# Varying a nanobody against the pectin degradation protein KdgF

The target was the pectin degradation protein KdgF from Mycobacteriales.

Target sequence: MQANIFDVKEMIGFKPVQGMDGRAVFGAHMQLTYVTFEPGTVVPIHSHPQEQIGLLLRGDATLLLDTGEVQLTELSSYVVPGDVRHGLVVGWEGAVFVEAFHPVRQDYVDAARGKDVVPFQ

Starting nanobody, numbered sequentially along the chain: QVQLQESGGGLVQPGGSLRLSCAASGFTFSETVMYWVRQAPEKGLEWVSTILSKSGRTYYKDSVKGRFTVSRDNAKNTLYLQMNSLKPEDAAQYYCAKMADVDSPSQQYDPFEEYRGQGTQVTVSS

Computed backbone of the complex, before any changes:
Amino acid sequence: MQANIFDVKEMIGFKPVQGMDGRAVFGAHMQLTYVTFEPGTVVPIHSHPQEQIGLLLRGDATLLLDTGEVQLTELSSYVVPGDVRHGLVVGWEGAVFVEAFHPVRQDYVDAARGKDVVPFQ
Amino acid sequence: QVQLQESGGGLVQPGGSLRLSCAASGFTFSETVMYWVRQAPEKGLEWVSTILSKSGRTYYKDSVKGRFTVSRDNAKNTLYLQMNSLKPEDAAQYYCAKMADVDSPSQQYDPFEEYRGQGTQVTVSS
């Protein structure tokens, strides 16, 4: 078996909301997504069955949960269990995240298979 | 259903002040993140300011920080933007917007277009 190597800098991003650029690496069971956000980006409240783990690499943002609003700073990390509603508000400097999903987001896979430019699904 | 109505725009000289209001109905305002965006001629929509529902934390575009203040009155279902030290580059149509609640973002989605009002014009001239 052979490892597959990717460079997210060379990927074409998908843009599920205005101000978001996502670049996803898909394994058989897991997905890692490198996400950049422009200042002031709002990710609407939503949910998905996949468990999500995020790590804020740069900037600041607020994670929105039904139970509260959690300010994230550099190297903050979080786990959103499957089907838990969440959203995000990004600060004035923008933000860079790495986001992991298990299982793979099939909506991202489907979009990636269609074109080099992949809309968020 | 969801209704947002901006008011308070007008003509002002550089250095002047205006206070915009946004009357909201058709949703639980006190539990909803609200924000202001603006659009100048020949430009797309530009984020200006955000206010969170629970903490009340505010965010501002860098160019308006220190000059603009976003606030909300949950008892009146009203969002405000106090604009001080206005500059010609602040001239725009101003819109309030609410954060969407969607099942999954399965399509390209622009929250600034889906849940905003008709806007109010701010003109800055010398």

All structures and binding effects described here were predicted by computation, and none was measured in a laboratory.

## Design 1: L52D

Leu52, in the nanobody's CDR2 loop, rested against the target's Thr62, Glu69 and Val89. Replacing it with aspartate was predicted to weaken binding greatly, and no reliable bound structure emerged. The substitution probably removed a useful hydrophobic contact while putting a negative charge beside Glu69.

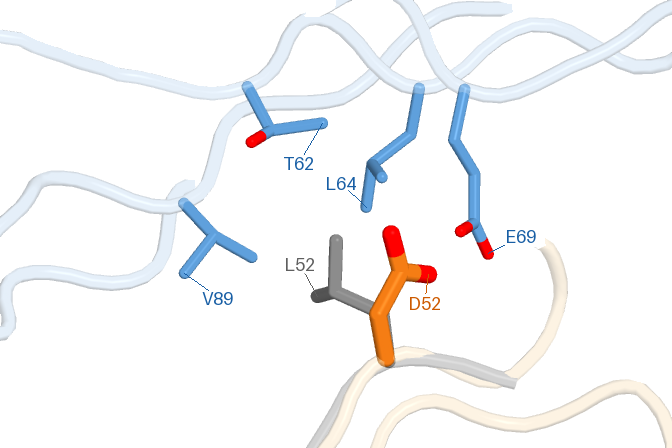
L52D laid onto the earlier pose, with the old side chain gray, the new one orange, and target Thr62, Leu64, Glu69 and Val89 blue. Throughout, dashed lines are the polar contacts of just the one model drawn; the text follows the consensus of the predictions, so the two can differ.

## Design 2: D110N

Asp110 in CDR3, which touched the target's Gln18, became asparagine. Predicted binding improved, making this the running best. Asn110 kept the contact, and binder Pro105 gained one with target Val17. A neutral amide may be easier to bury here than a charged carboxylate.

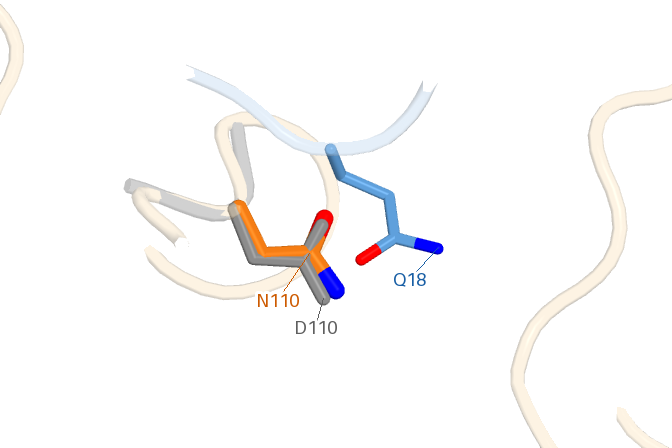
D110N beside the target's Gln18.

## Design 3: Y59D

Tyr59 in CDR2 hydrogen-bonded to target Thr62 and lay against Val89 and Gly91. Aspartate in its place was expected to hurt binding. Asp59 picked up contacts with target Trp92 but lost Thr62 and Val89, and it sat close to the target's Asp60. Charge repulsion and the missing ring likely outweighed the gains.

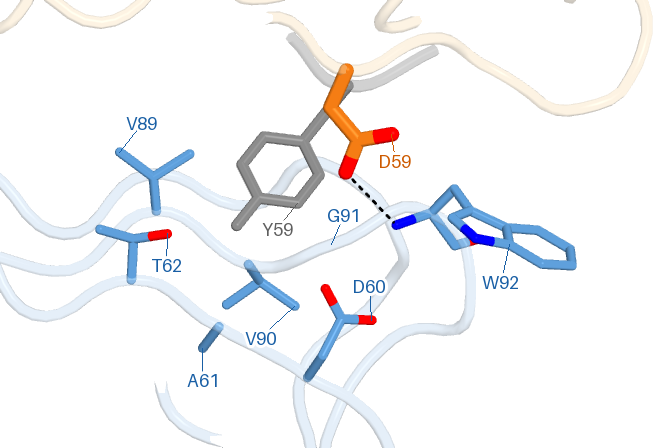
Y59D among target residues including Asp60, Thr62, Val89 and Trp92.

## Design 4: D101W

Tryptophan replaced CDR3's Asp101, which touched target Ile45 and formed a salt bridge with Arg85. Predicted binding was essentially unchanged, and design 2 remained the running best. The indole lay against Ile45, His46 and Arg85, so added surface contact may have offset the lost salt bridge.

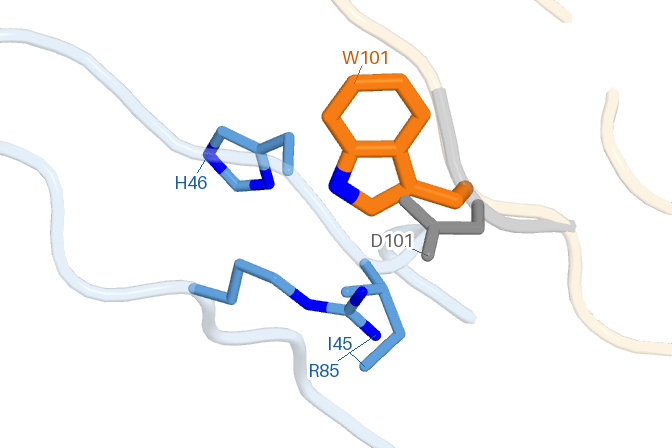
D101W with target Ile45, His46 and Arg85.

## Design 5: S106P

Ser106 in CDR3 only grazed the target's Lys15, Pro16 and Val17. Proline here was predicted to strengthen binding, and it joined D110N in the running best. Pro106 nestled against target Val17, Pro44 and His46, while the neighboring binder Pro105 traded Val17 for target His48 and Arg105. The ring probably both supplied nonpolar surface and steadied the loop.

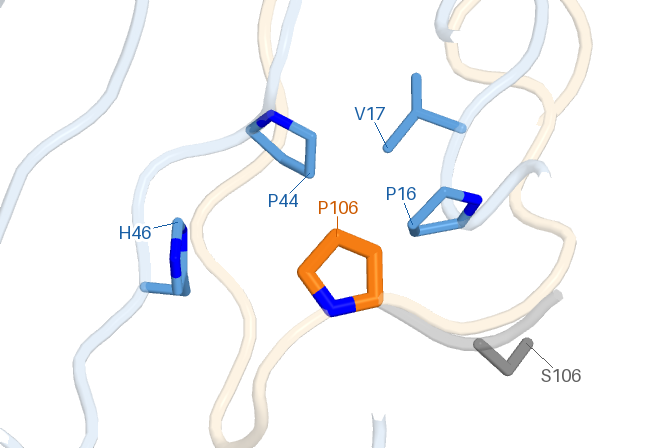
S106P with target Pro16, Val17, Pro44 and His46.

## Design 6: L52Y

Binder Leu52, in contact with target Thr62, Glu69 and Val89, was changed to tyrosine. The substitution was predicted to be strongly deleterious, and the complex could not be modelled with confidence. The large, rigid ring may not fit the space that leucine occupied.

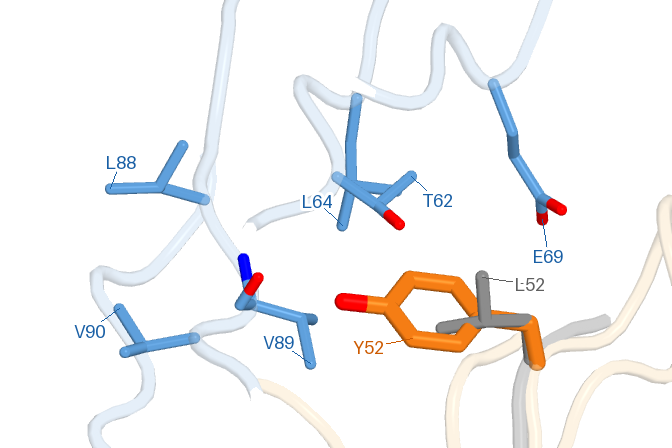
L52Y superimposed on the earlier pose, near target Thr62, Leu64, Glu69 and Val89.

## Design 7: S55G

Ser55 in CDR2 hydrogen-bonded to target Glu69 through both its backbone and its side chain. With glycine there, predicted binding was sharply reduced. Gly55 made no lasting contact, and binder Lys54 also lost its hold on Glu69. Removing the hydroxyl and loosening the backbone likely disrupted the turn that cupped this carboxylate.

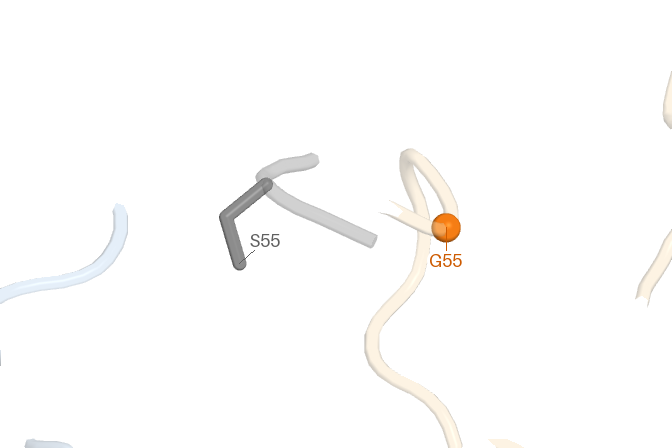
S55G with the old binder laid onto the new pose and no target residue near enough to draw.

## Design 8: Q107P

Gln107 in CDR3, which merely brushed the target's Pro16 and Asp107, became proline. This was expected to hurt binding badly. Pro107 found no stable partner, and binder Val102, Pro105 and Pro106 lost contacts with target His46, Arg105 and Val17, respectively. Proline restricts backbone angles and lacks an amide hydrogen, so it may have bent the loop out of shape.

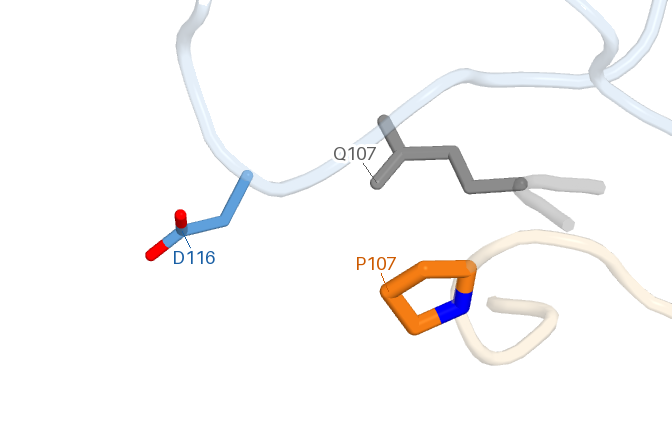
Q107P near target Asp116, with the old binder laid onto the new pose.

## Design 9: V102P

CDR3's Val102 leaned on target Pro44 and His46 and shared a backbone hydrogen bond with Ile45. Proline at this position was predicted to weaken binding severely, leaving no trustworthy pose. Because proline cannot donate a backbone hydrogen bond, it plausibly broke the pairing with Ile45.

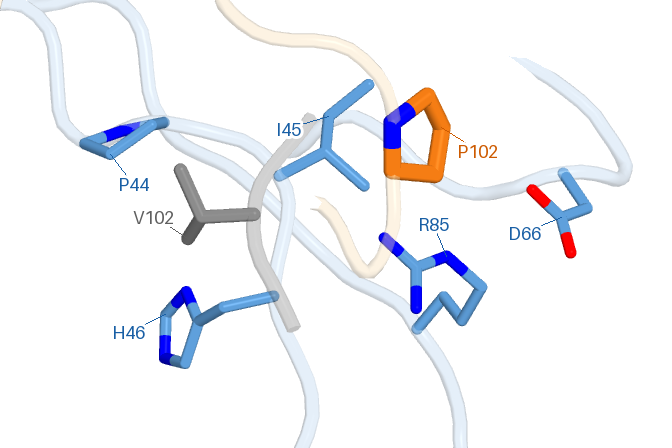
V102P placed on the earlier pose, with target Pro44, Ile45, His46, Asp66 and Arg85.

## Design 10: P106V

Valine replaced binder Pro106, which sat against target Val17, Pro44 and His46. Predicted binding was reduced, so proline stayed. Val106 kept only His46, and binder Pro105 lost target His46 and Arg105. Since valine is also nonpolar and similar in size, proline's advantage probably came from its ring shape and backbone constraint.

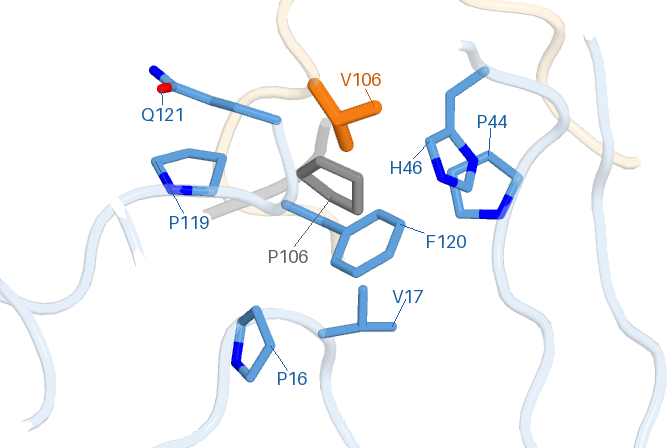
P106V with nearby target residues including Val17, Pro44 and His46.

## Design 11: Q108W

In the running best, CDR3's Gln108 made a backbone-to-backbone hydrogen bond with target Pro16. Swapping in tryptophan was predicted to be deleterious. That bond survived, but the indole gained no contact. Elsewhere, binder Val33 lost target Leu64, and binder Lys54 gained a hydrogen bond to the target's Leu65 backbone. These shifts did not clearly explain the result.

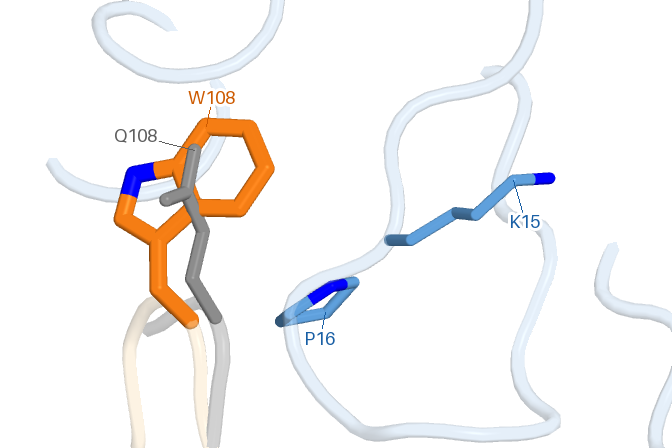
Q108W next to target Lys15 and Pro16.

## Design 12: L52F

Phenylalanine took the place of binder Leu52, the neighbor of target Thr62, Glu69 and Val89. Predicted binding fell steeply, with no dependable bound structure. Phenylalanine is hydrophobic and lacks tyrosine's hydroxyl, which suggested that size and shape were the trouble with both aromatics.

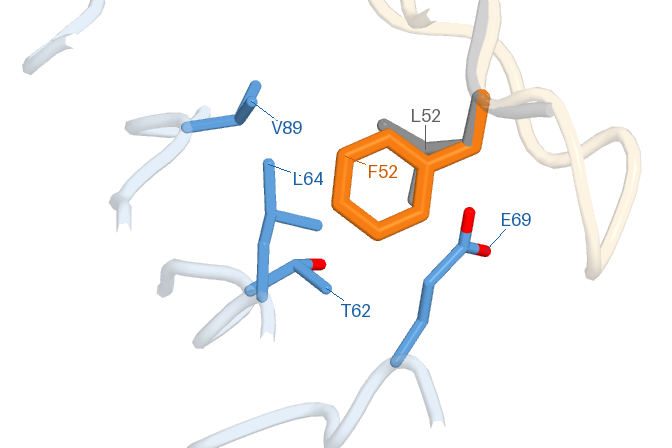
L52F overlaid on the earlier pose, with target Thr62, Leu64, Glu69 and Val89.

## Design 13: D101E

Binder Asp101, which contacted target Ile45 and paired with Arg85, was lengthened to glutamate. The substitution was predicted to be beneficial and entered the running best alongside D110N and S106P. Glu101 kept both interactions, and binder Met99 gained a contact with target Pro44. The extra methylene may have eased the salt bridge geometry, adding reach without giving up the charge as tryptophan had.

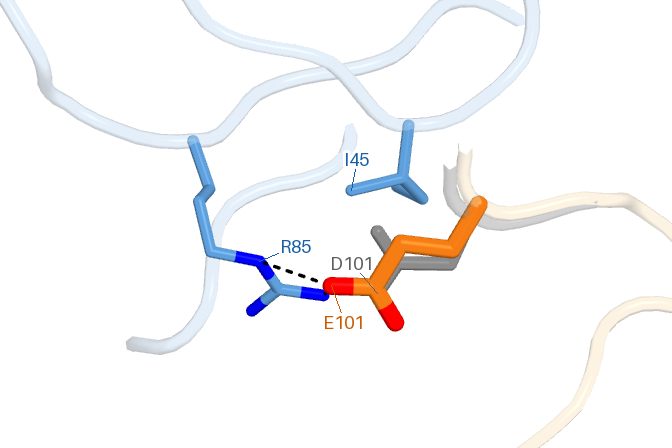
D101E with the target's Ile45 and Arg85.

## Design 14: G56K

Gly56 in CDR2, at the very edge of contact with target Glu69, became lysine. The effect was predicted to be neutral, and glycine was retained. Lys56 scarcely reached Glu69 either and formed no salt bridge, which likely explains why the opposite charge brought no benefit.

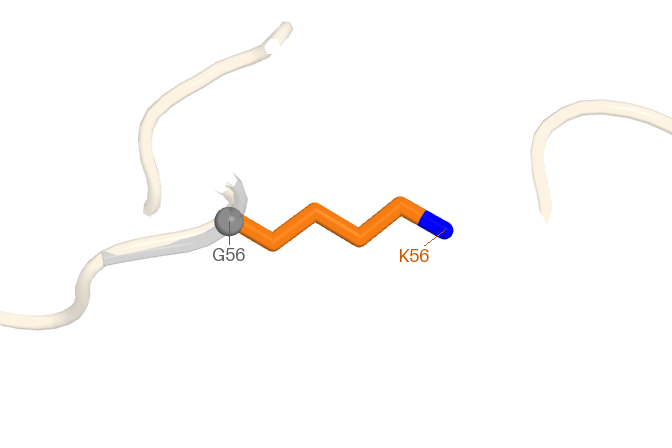
G56K, with no target residue close enough to show.

## Design 15: S53M

CDR2's Ser53 used both its backbone and its hydroxyl to hydrogen-bond to target Glu69. Methionine left predicted binding about the same and was not carried forward. Met53 kept the backbone bond and rested against Glu69. Meanwhile, binder Val33 gained a contact with target Val89, and binder Lys54 lost its bond to the target's Asp66 backbone. The gains and losses apparently balanced.

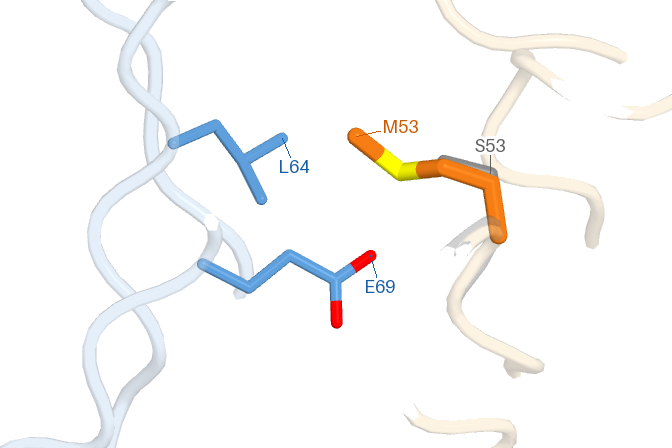
S53M beside target Leu64 and Glu69.

## Design 16: M99Y

Met99 in CDR3 was surrounded by target Val42, Pro44, Ile45, Leu64 and Gly87. Changing it to tyrosine was expected to hurt binding greatly, and the nanobody could not be placed reliably. Flexible methionine can probably follow the contours of this nonpolar patch in a way that a stiff ring with a polar tip cannot.

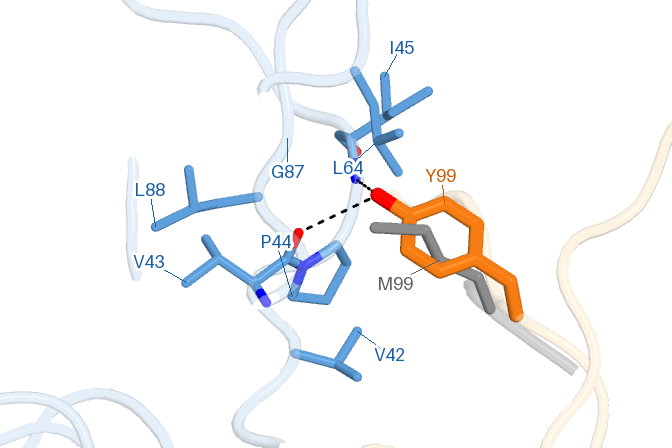
M99Y laid onto the earlier pose, among target residues including Val42, Pro44, Ile45, Leu64 and Gly87.

## Design 17: Q107S

Serine replaced binder Gln107, which had only glancing contact with target Pro16 and Asp107. Predicted binding was effectively unchanged, so the running best stood. Ser107 skimmed Pro16, and binder Met99 lost its contact with target Pro44. This tolerance suggested that proline's penalty here had come from the backbone, with the glutamine side chain contributing little.

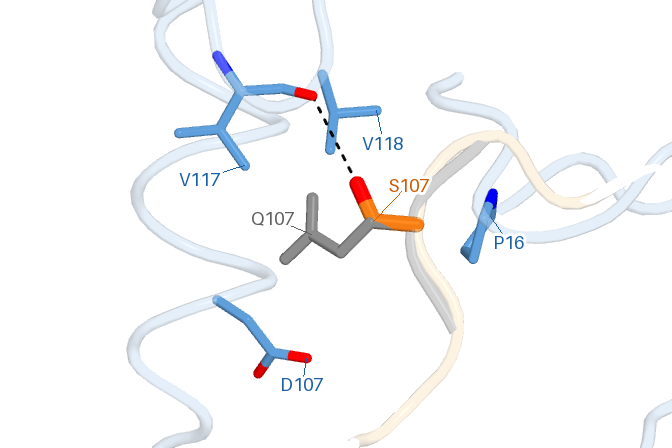
Q107S with target Pro16, Asp107, Val117 and Val118.

## Design 18: R57Y

Arg57 in CDR2 lay along target Gln71 and hydrogen-bonded to it. Tyrosine was predicted to be neutral here and was not adopted. Tyr57 stayed against Gln71 without the hydrogen bond, so either that bond was worth little or the ring made up for it.

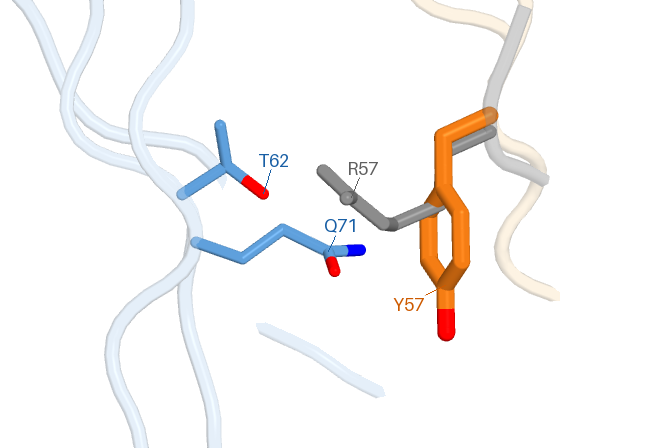
R57Y near target Thr62 and Gln71.

## The best design

Design 13, carrying D101E, S106P and D110N, was the best overall. Its predicted binding was far better than that of the starting nanobody, although confidence in its modelled interface was moderate.

Final sequence: QVQLQESGGGLVQPGGSLRLSCAASGFTFSETVMYWVRQAPEKGLEWVSTILSKSGRTYYKDSVKGRFTVSRDNAKNTLYLQMNSLKPEDAAQYYCAKMAEVDSPPQQYNPFEEYRGQGTQVTVSS

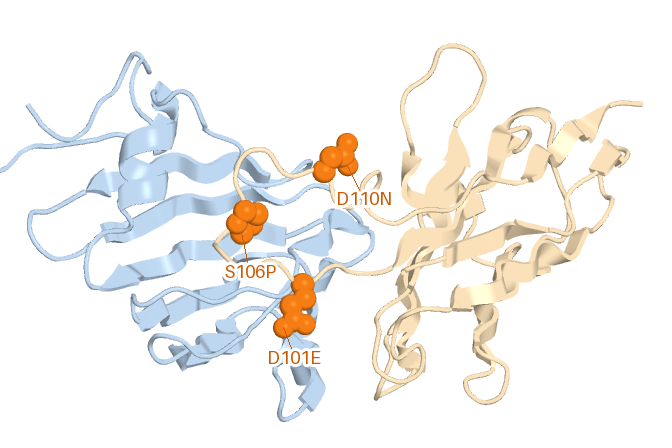
The final complex, with KdgF pale blue, the nanobody pale orange, and side chains that differ from the start as orange spheres.

## What KdgF wants from a binder

The predictions favored nonaromatic hydrophobic side chains at two binder positions: Leu52 against target Thr62 and Val89, and Met99 against target Val42, Ile45 and Leu64. Every aromatic tried at either position was heavily penalized. In CDR2, they also favored Ser55, with its hydrogen bonds to target Glu69, and Tyr59 over target Val89. Aspartate at binder position 52 or 59, near the target's acidic Glu69 or Asp60, was disfavored.

All the predicted gains came in CDR3. The preferred binder had glutamate at 101 to pair with target Arg85, proline at 106 against target Val17, Pro44 and His46, and neutral asparagine at 110 beside target Gln18. Binder positions 53, 56, 57 and 107 each tolerated a substitution without benefiting, while tryptophan at 108 was disfavored.

Backbone behavior appeared to matter as well. The predictions favored keeping binder Val102 paired with the backbone of target Ile45, and avoiding glycine at 55 and proline at 102 or 107. Proline was expected to help at 106 yet hurt badly one residue later, which suggests that stiffening a loop pays only where it suits the bound shape.